How can a protein grip a helical surface crowded with acidic side chains, with only a few nonpolar ones among them? Carboxylates are comfortable in water, and a binder that covers them must make up for the water they lose. That is the problem posed by this site on an archaeal HEPN domain-containing protein, and the binder here is a nanobody.

Target sequence: MDRVDYHLAEADERLETARILLDHKRPKDAIGRAYYAMYHAARAILLTRDISPRTHKGLIQKFGEVFVKTELVSKKYSVLLSKAESLREMADYDVIHKFTMEEAEVIVSDADKFIEKIEKILEKEG

Starting nanobody: QVQLVESGGGLVQAGGSLRLSCAVSGRILSNYAIGWFRQAPGKEREFVATIIWRDGRTLYADSVKGRFTISRDTAKNMVFLQMNSLKIEDTALYYCAVGRARYYPLLTLAEKYLYWGQGTQVTVSS

The two are predicted to dock like this:
């Protein structure tokens, strides 16, 4: 399995896990998994440009530069990725904040849309 | 663009065997699920079997378990449906379709599939 395929498989697996966590009423954990699904999808598409960011912030920045500024994807997808990363960081470090099921469902839906967009780009480019 | 071409349909006597093939062109993503549906005249499209491209996990309709086997050839970009012990009620137009692994086990639902072939006719005679 090449590196692009590896990351696509990881993206799917993380999203499957996120949906299970929603079914068990665990929104905080589901948000984290949904972000990592998007993270792996973003890594997959960046690898097709021979780009491998070392940090979450670097990944989001490079995604914007390579795909949003070039209009390969709309700015919406960079916003989805950045929003999900911010919520994942809050989930990791803000032990008092309570996440709702509604918030988690939105992020899981966003992750699905993000992955679908990446898949369509990969399908077009061969 | 992903395209699917089914072949191997035909006329066969009850109790006989037939092997359907689905040739997939374009890029096959590791998170694809590639499966078979069938539709008899006047009936709704019915799930038959699906296989996950990256890991070979399978899902079968109860009506075909033990008689049908789905398999894949990753080198040739082919999916096969081996149909044994055919019954008159297996008569249908058989479609190959692409969905995504992340919807397992909901891959019995036709609405989870994005790309469809034209179909190949299987007719089982007494």
């Amino acid at each position: 399995m090449d590196r692009v395929d590896y990351h696509l498989a990881e993206a799917d697996e993380r999203l499957e896990t996120a949906r299970i966590l929603l079914d068990h009423k665990r929104p905080k954990d589901a948000i984290g998994r949904a972000y990592y699904a998007m993270y792996h999808a973003a890594r997959a598409i960046l690898l097709t440009r021979d780009i491998s960011p070392r940090t979450h912030k670097g990944l989001i920045q490079k995604f914007g530069e390579v795909f949003v500024k070039t209009e390969l994807v709309s700015k919406k997808y960079s916003v989805l990725l950045s929003k999900a990363e911010s919520l994942r960081e809050m989930a990791d470090y803000d032990v008092i904040h309570k996440f709702t099921m509604e918030e988690a469902e939105v992020i899981v839906s966003d992750a699905d849309k993000f992955i679908e967009k990446i898949e369509k780009i990969l399908e077009k480019e061969g | 663009q992903v395209q699917l071409v089914e072949s191997g349909g035909g006329l066969v006597q009850a109790g006989g065997s037939l092997r359907l093939s689905c040739a997939v062109s374009g890029r096959i993503l590791s998170n694809y699920a590639i499966g078979w549906f069938r539709q008899a005249p006047g009936k709704e499209r019915e799930f038959v079997a699906t296989i996950i491209w990256r890991d070979g996990r399978t899902l079968y309709a109860d009506s075909v378990k033990g008689r049908f086997t789905i398999s894949r050839d990753t080198a040739k970009n082919m999916v096969f449906l081996q149909m044994n012990s055919l019954k008159i009620e297996d008569t249908a137009l058989y479609y190959c379709a692409v969905g995504r692994a992340r919807y397992y086990p909901l891959l019995t639902l036709a609405e989870k599939y994005l790309y469809w072939g034209q179909g190949t006719q299987v007719t089982v005679s007494s």

All structures and binding outcomes here are predicted by computation, and none is measured. Residues are numbered sequentially along each chain, without an antibody numbering scheme. Each round makes one or more replacements in the baseline, the best nanobody so far.

What happens with Arg102→Lys in CDR3? The arginine forms salt bridges with target Asp12, Asp112 and Glu119, rests against Asp12 and Ile115, and hydrogen-bonds to Asp12 through its backbone. Predicted affinity decreases sharply, and no reliable binding pose emerges. Lysine keeps the charge, so the likely loss is arginine's broad guanidinium group, which can reach several carboxylates at once.

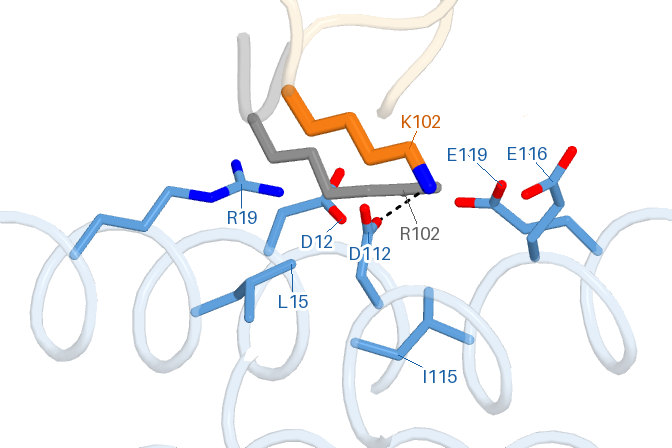
Arg102→Lys, with the old side chain gray, the new one orange, and target residues including Asp12, Asp112 and Glu119 blue. Each close-up shows one of several predicted models, with close polar atoms joined by dashes; the text goes by what most predictions agree on, which may be fewer bonds.

How does Arg102→Tyr fare among those same target acids and Ile115? It is predicted to be very harmful, again leaving the pose uncertain. Tyrosine is flat and can donate a hydrogen bond but is neutral, which suggests that this position needs both arginine's shape and its charge.

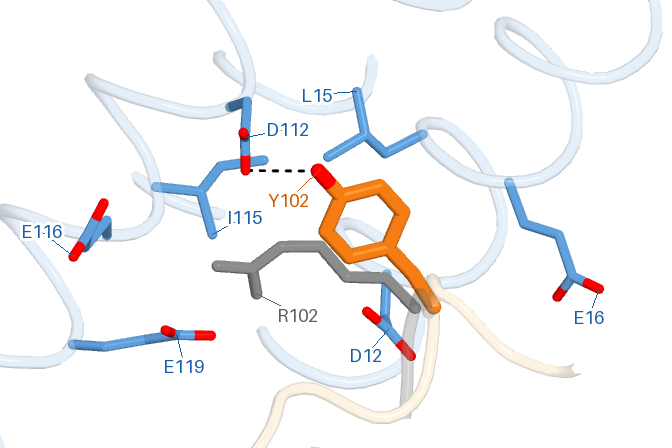
Arg102→Tyr beside target Asp12, Asp112, Ile115 and Glu119.

What does Asn31→Thr do in CDR1? The asparagine hydrogen-bonds to target Asp12 and Glu119 and lies against Asp12. Predicted affinity increases greatly, and Thr31 enters the baseline. Threonine keeps the bond to Glu119 while fitting against target Leu8, Asp12 and Glu119. Binder Ser30 also gains contact with target Ala9, and binder Arg54 with Asp12. A hydroxyl paired with a methyl group probably suits this boundary between acidic and nonpolar surface.

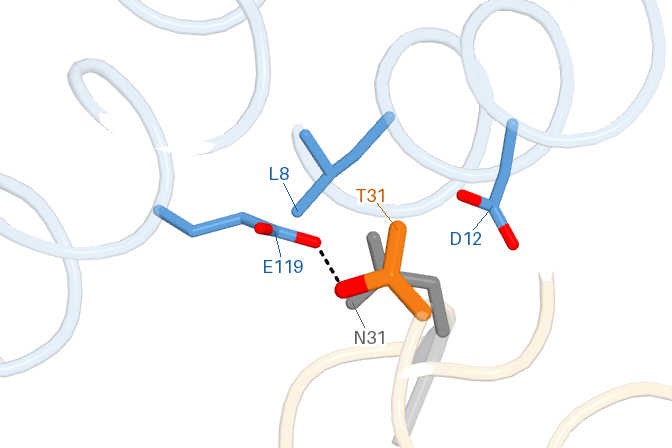
Asn31→Thr with target Leu8, Asp12 and Glu119.

What if Leu29→Gln, Arg54→Tyr and Arg57→Tyr come together? Leu29, in CDR1, touches target Leu8, Glu119, Leu122 and Glu123. In CDR2, Arg54 pairs with target Asp12, Glu13 and Glu16, and Arg57 with Glu16. The combination is predicted to be strongly harmful, and the nanobody cannot be placed with confidence. Losing both nonpolar packing and salt bridges could explain this, though no single replacement can be blamed.

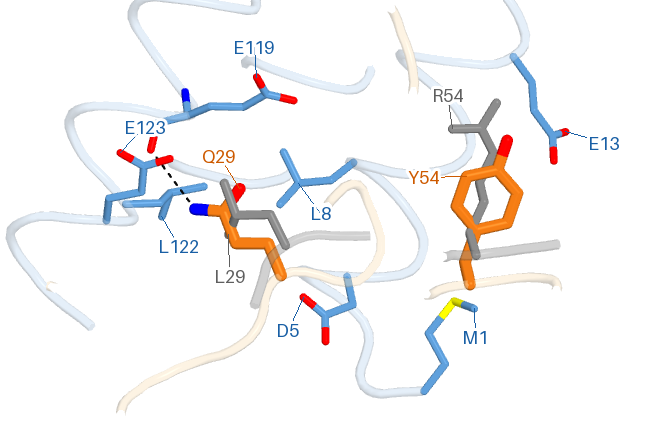
Leu29→Gln and Arg54→Tyr with target Leu8, Glu13, Leu122 and Glu123.

And Leu29→Ser alone, where the leucine covers target Leu8, Glu119, Leu122 and Glu123? There is a large decrease in predicted affinity. The pose shifts, Ser29 hydrogen-bonds to target Asp5, and binder Arg27 leaves target Gly126. Serine is probably too small and polar to hold the loop on the leucine patch.

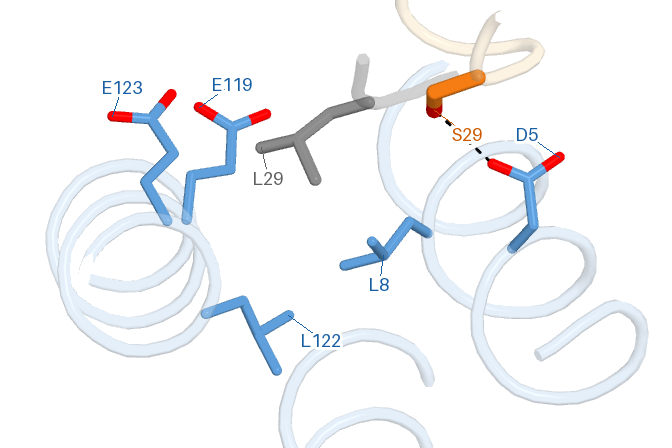
Leu29→Ser with target Asp5, Leu8, Glu119, Leu122 and Glu123.

What follows from Tyr103→Arg in CDR3? The tyrosine lies against target Arg19 and Asp112 and hydrogen-bonds to the latter. This replacement is predicted to be helpful and joins the baseline. Arg103 forms a salt bridge with Asp112, which apparently outweighs both the nearby positive charge of target Arg19 and binder Arg102's loss of packing and backbone bonding to target Asp12.

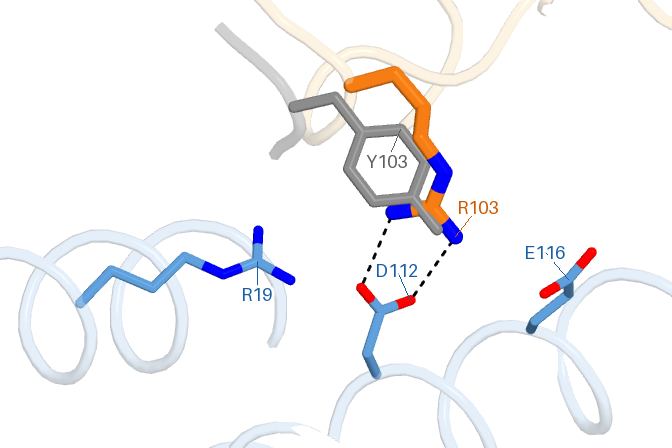
Tyr103→Arg near target Arg19, Asp112 and Glu116.

How does the interface respond to Arg54→Leu? This arginine touches target Ala9 and bridges to Asp12, Glu13 and Glu16. Predicted affinity decreases steeply. Leu54 meets target Met1 instead, while binder Ser30 loses target Ala9 and binder Leu29 loses target Leu122. A nonpolar contact seems a poor exchange for charge pairing with this acidic cluster.

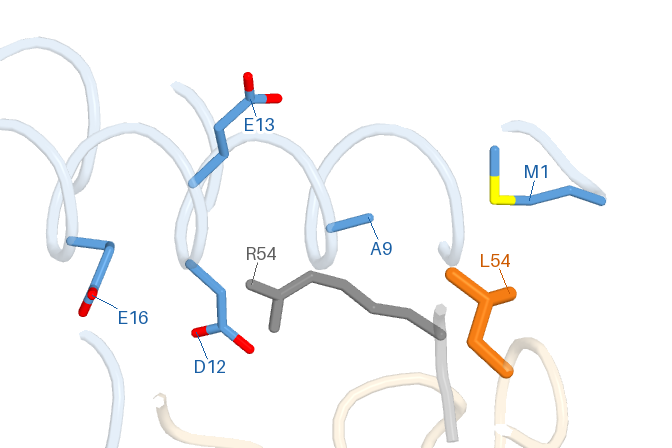
Arg54→Leu with target Met1, Ala9, Asp12, Glu13 and Glu16.

What is the joint effect of Ser30→Tyr, Thr31→Asn and Leu114→Asp? Ser30 hydrogen-bonds to the target backbone at Asp5 and Ala9. Thr31 touches target Leu8 and Asp12 and bonds to Glu119, while Leu114 in CDR3 has no lasting contact. The set is predicted to be very harmful. Tyr30 lies on target Met1, Asp5 and Ala9, Asn31 resumes its original contacts, and Asp114 sits near target Glu116. Undoing the threonine and bringing like charges together probably both cost something, but their shares cannot be separated.

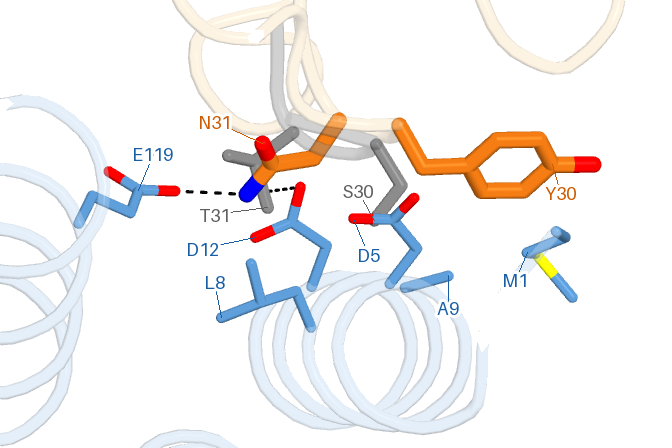
Ser30→Tyr and Thr31→Asn with target Met1, Asp5, Ala9, Asp12 and Glu119.

What about Arg27→His, where the CDR1 arginine rests on target Leu122 and the terminal Gly126? Predicted affinity decreases by a wide margin. His27 only grazes target Asp2, and binder Leu29 comes away from target Glu119, Leu122 and Glu123. The long, charged arginine may help keep the loop seated at this end of the helix.

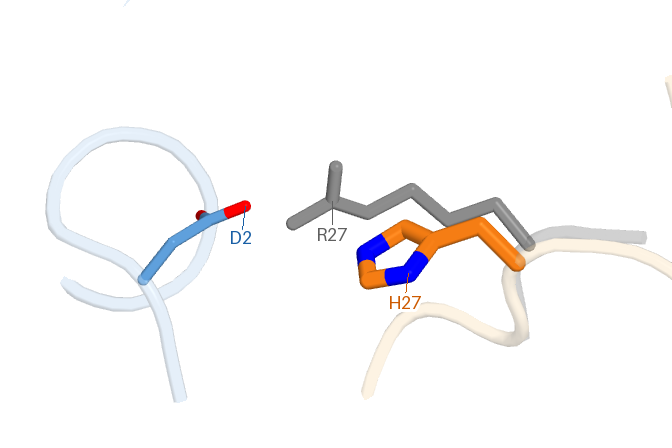
Arg27→His near target Asp2, with the old binder laid onto the new pose.

Does Ile28→Asp matter, given that this CDR1 isoleucine merely brushes target Asp5? It is predicted to be highly harmful, and no dependable pose is found. So slight a contact does not explain the result. Repulsion from the acidic surface and a change in loop shape are both possible.

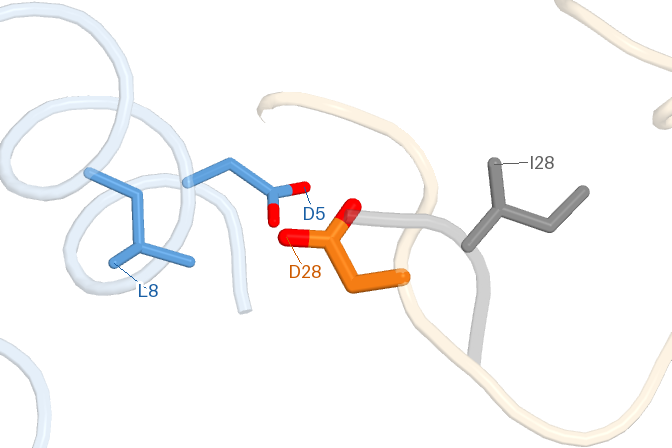
Ile28→Asp near target Asp5 and Leu8, with the variant laid onto the baseline pose.

Where do Ser30→Arg, Tyr32→Arg and Ala101→Ile lead? Ser30 bonds to the target backbone at Asp5 and Ala9, Tyr32 touches and hydrogen-bonds to target Glu123, and Ala101 in CDR3 skims target Asp12. Together they bring a large decrease in predicted affinity, with no trustworthy pose. The cause cannot be isolated, but added positive charge is evidently no guarantee, even on an acidic site.

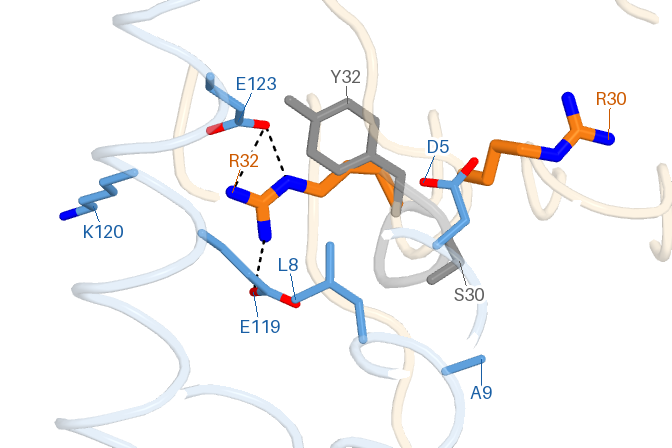
Ser30→Arg and Tyr32→Arg with target Asp5, Ala9, Lys120 and Glu123.

What comes of Ser30→Ile, Thr108→Val and Tyr115→Leu? Ser30 has its bonds to target Asp5 and Ala9. In CDR3, Thr108 makes no stable contact, and Tyr115 touches and hydrogen-bonds to target Glu123. Predicted affinity increases, and all three replacements pass into the baseline. Ile30 nestles against target Asp5, Leu8 and Ala9, while binder Leu29 gives up Leu8. Binder Arg100 gains packing with target Glu116, and binder Arg102 with Asp12. Neither Val108 nor Leu115 holds a steady contact, so Ile30's packing is a plausible cause, although it is never tested alone.

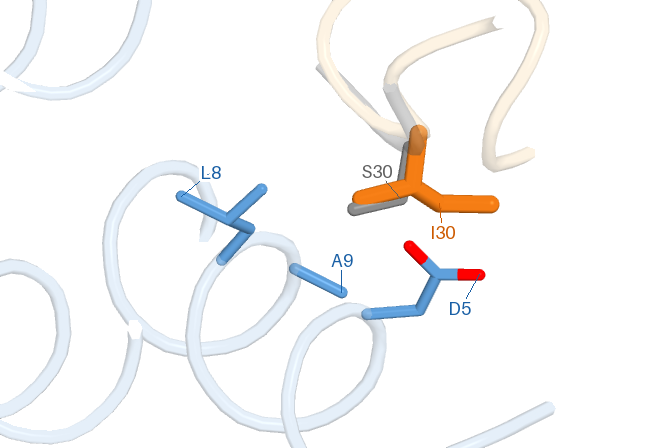
Ser30→Ile with target Asp5, Leu8 and Ala9.

How does Ala101→Pro play out, when the alanine only just reaches target Asp12? It is predicted to be severely harmful, and the pose becomes uncertain. The contacts offer little explanation. Proline restricts the backbone and removes its amide hydrogen, which may misalign the binder's flanking Arg100 and Arg102.

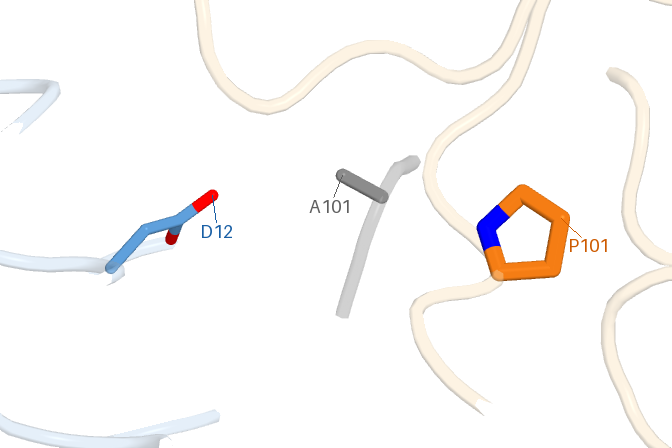
Ala101→Pro near target Asp12, with the variant laid onto the baseline pose.

What does Arg27→Leu change, with the arginine now resting just on target Gly126? Predicted affinity decreases greatly, and no convincing pose remains. Since histidine also fares poorly here, arginine's reach or charge may matter more than its modest contact suggests.

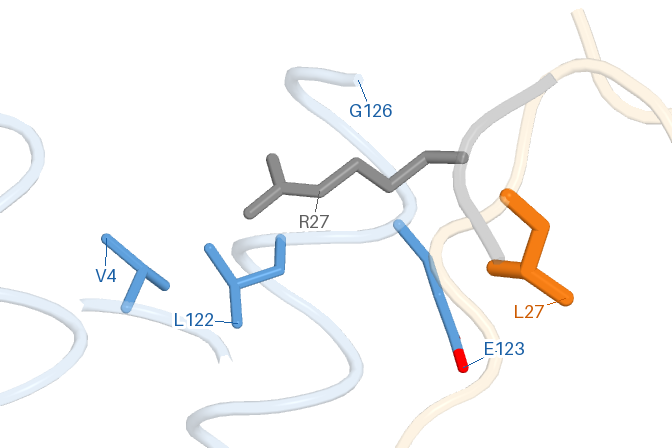
Arg27→Leu near target Val4, Leu122, Glu123 and Gly126, with the variant laid onto the baseline pose.

What results from Thr31→Met? The threonine sits against target Leu8 and Asp12 and hydrogen-bonds to Glu119. The replacement is predicted to be very harmful. Methionine touches the same residues but lacks the hydrogen bond. Binder Leu29 loses target Glu119, Leu122 and Glu123, as binder Ile28 moves onto Leu8, Glu119 and Leu122. The longer side chain probably pushes the loop out of register.

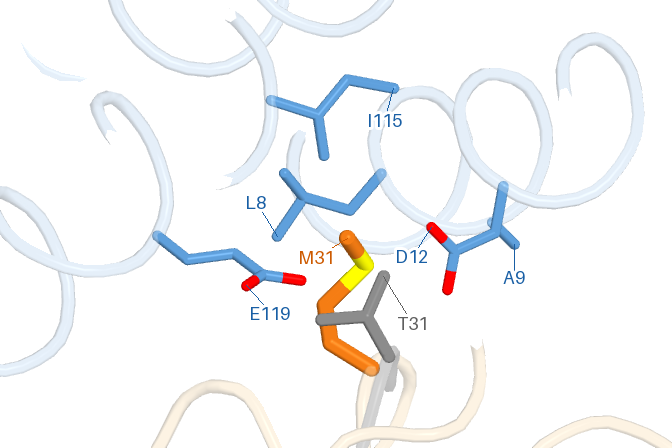
Thr31→Met with target Leu8, Asp12, Ile115 and Glu119.

How does Leu29→Phe compare, where the leucine now contacts target Glu119, Leu122 and Glu123? Predicted affinity decreases, though less drastically than in the serine round. Phe29 lies on target Leu8, Leu122 and Glu123, but binder Ile30 loses Leu8 and Ala9. Binder Arg27 trades target Gly126 for salt bridges with Asp2 and Asp5. The ring seems to suit the patch chemically while displacing its neighbors.

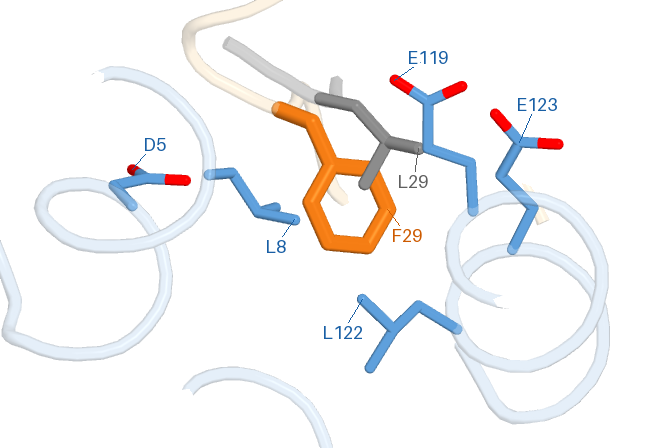
Leu29→Phe with target Leu8, Glu119, Leu122 and Glu123.

What do Thr31→Leu, Arg57→Gln and Arg100→Lys do together? Thr31 contacts target Leu8, Asp12 and Glu119, Arg57 pairs with target Glu16, and Arg100 bridges to target Glu116, Glu119 and Glu123. The trio is predicted to be strongly harmful and yields no reliable pose. Each replacement removes or alters a partner for a carboxylate, so any of them could contribute.

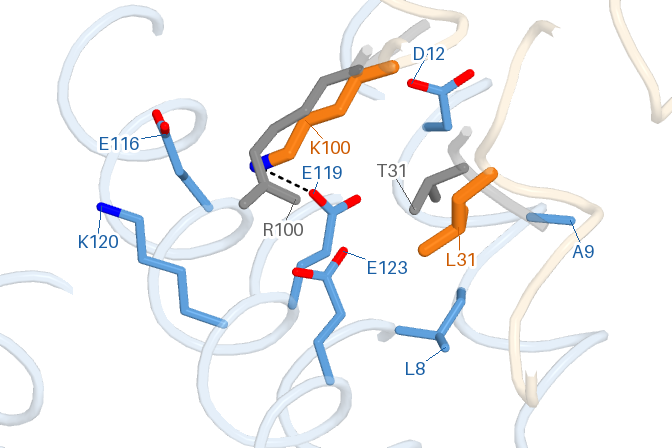
Arg100→Lys and Thr31→Leu with target Leu8, Asp12, Glu116, Glu119 and Glu123.

The best design overall carries Ser30→Ile, Asn31→Thr, Tyr103→Arg, Thr108→Val and Tyr115→Leu. Its interface is modelled with confidence, and its predicted affinity is far above that of the starting nanobody.

Final sequence: QVQLVESGGGLVQAGGSLRLSCAVSGRILITYAIGWFRQAPGKEREFVATIIWRDGRTLYADSVKGRFTISRDTAKNMVFLQMNSLKIEDTALYYCAVGRARRYPLLVLAEKYLLWGQGTQVTVSS

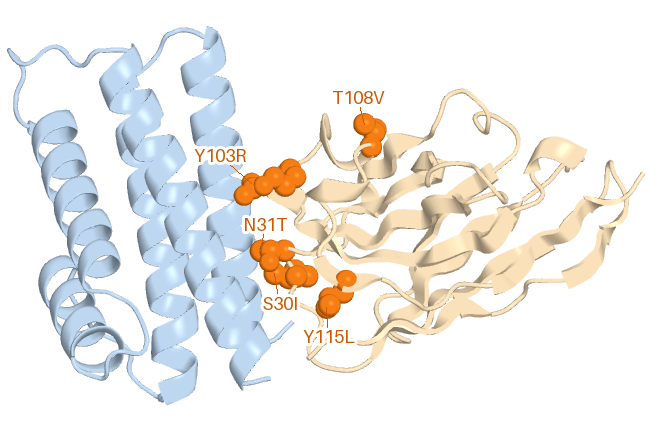
The final complex, with the target pale blue, the binder pale orange and side chains that differ from the start as orange spheres.

For this target, the predictions favor well-placed arginines facing the acids. Binder Arg102 spans target Asp12, Asp112 and Glu119, and neither lysine nor tyrosine substitutes for it. Binder Arg100 and Arg103 extend that network along the target helix from Asp112 to Glu123, while binder Arg54 and Arg57 cover the area around target Glu13 and Glu16.

In CDR1, they favor side chains of closely matched size. These are leucine at 29 against target Leu122, threonine at 31 to touch target Leu8 while bonding to Glu119, and probably isoleucine at 30 over target Leu8 and Ala9. The favored design also keeps binder Arg27 at the target's chain end and binder Tyr32 bonded to target Glu123.

The predictions argue against shrinking or enlarging binder Leu29, lengthening Thr31, exchanging Arg27 or Arg54 for leucine, and putting proline at 101. Both rounds that add an aspartate fare badly, so new negative charge near this surface also looks best avoided.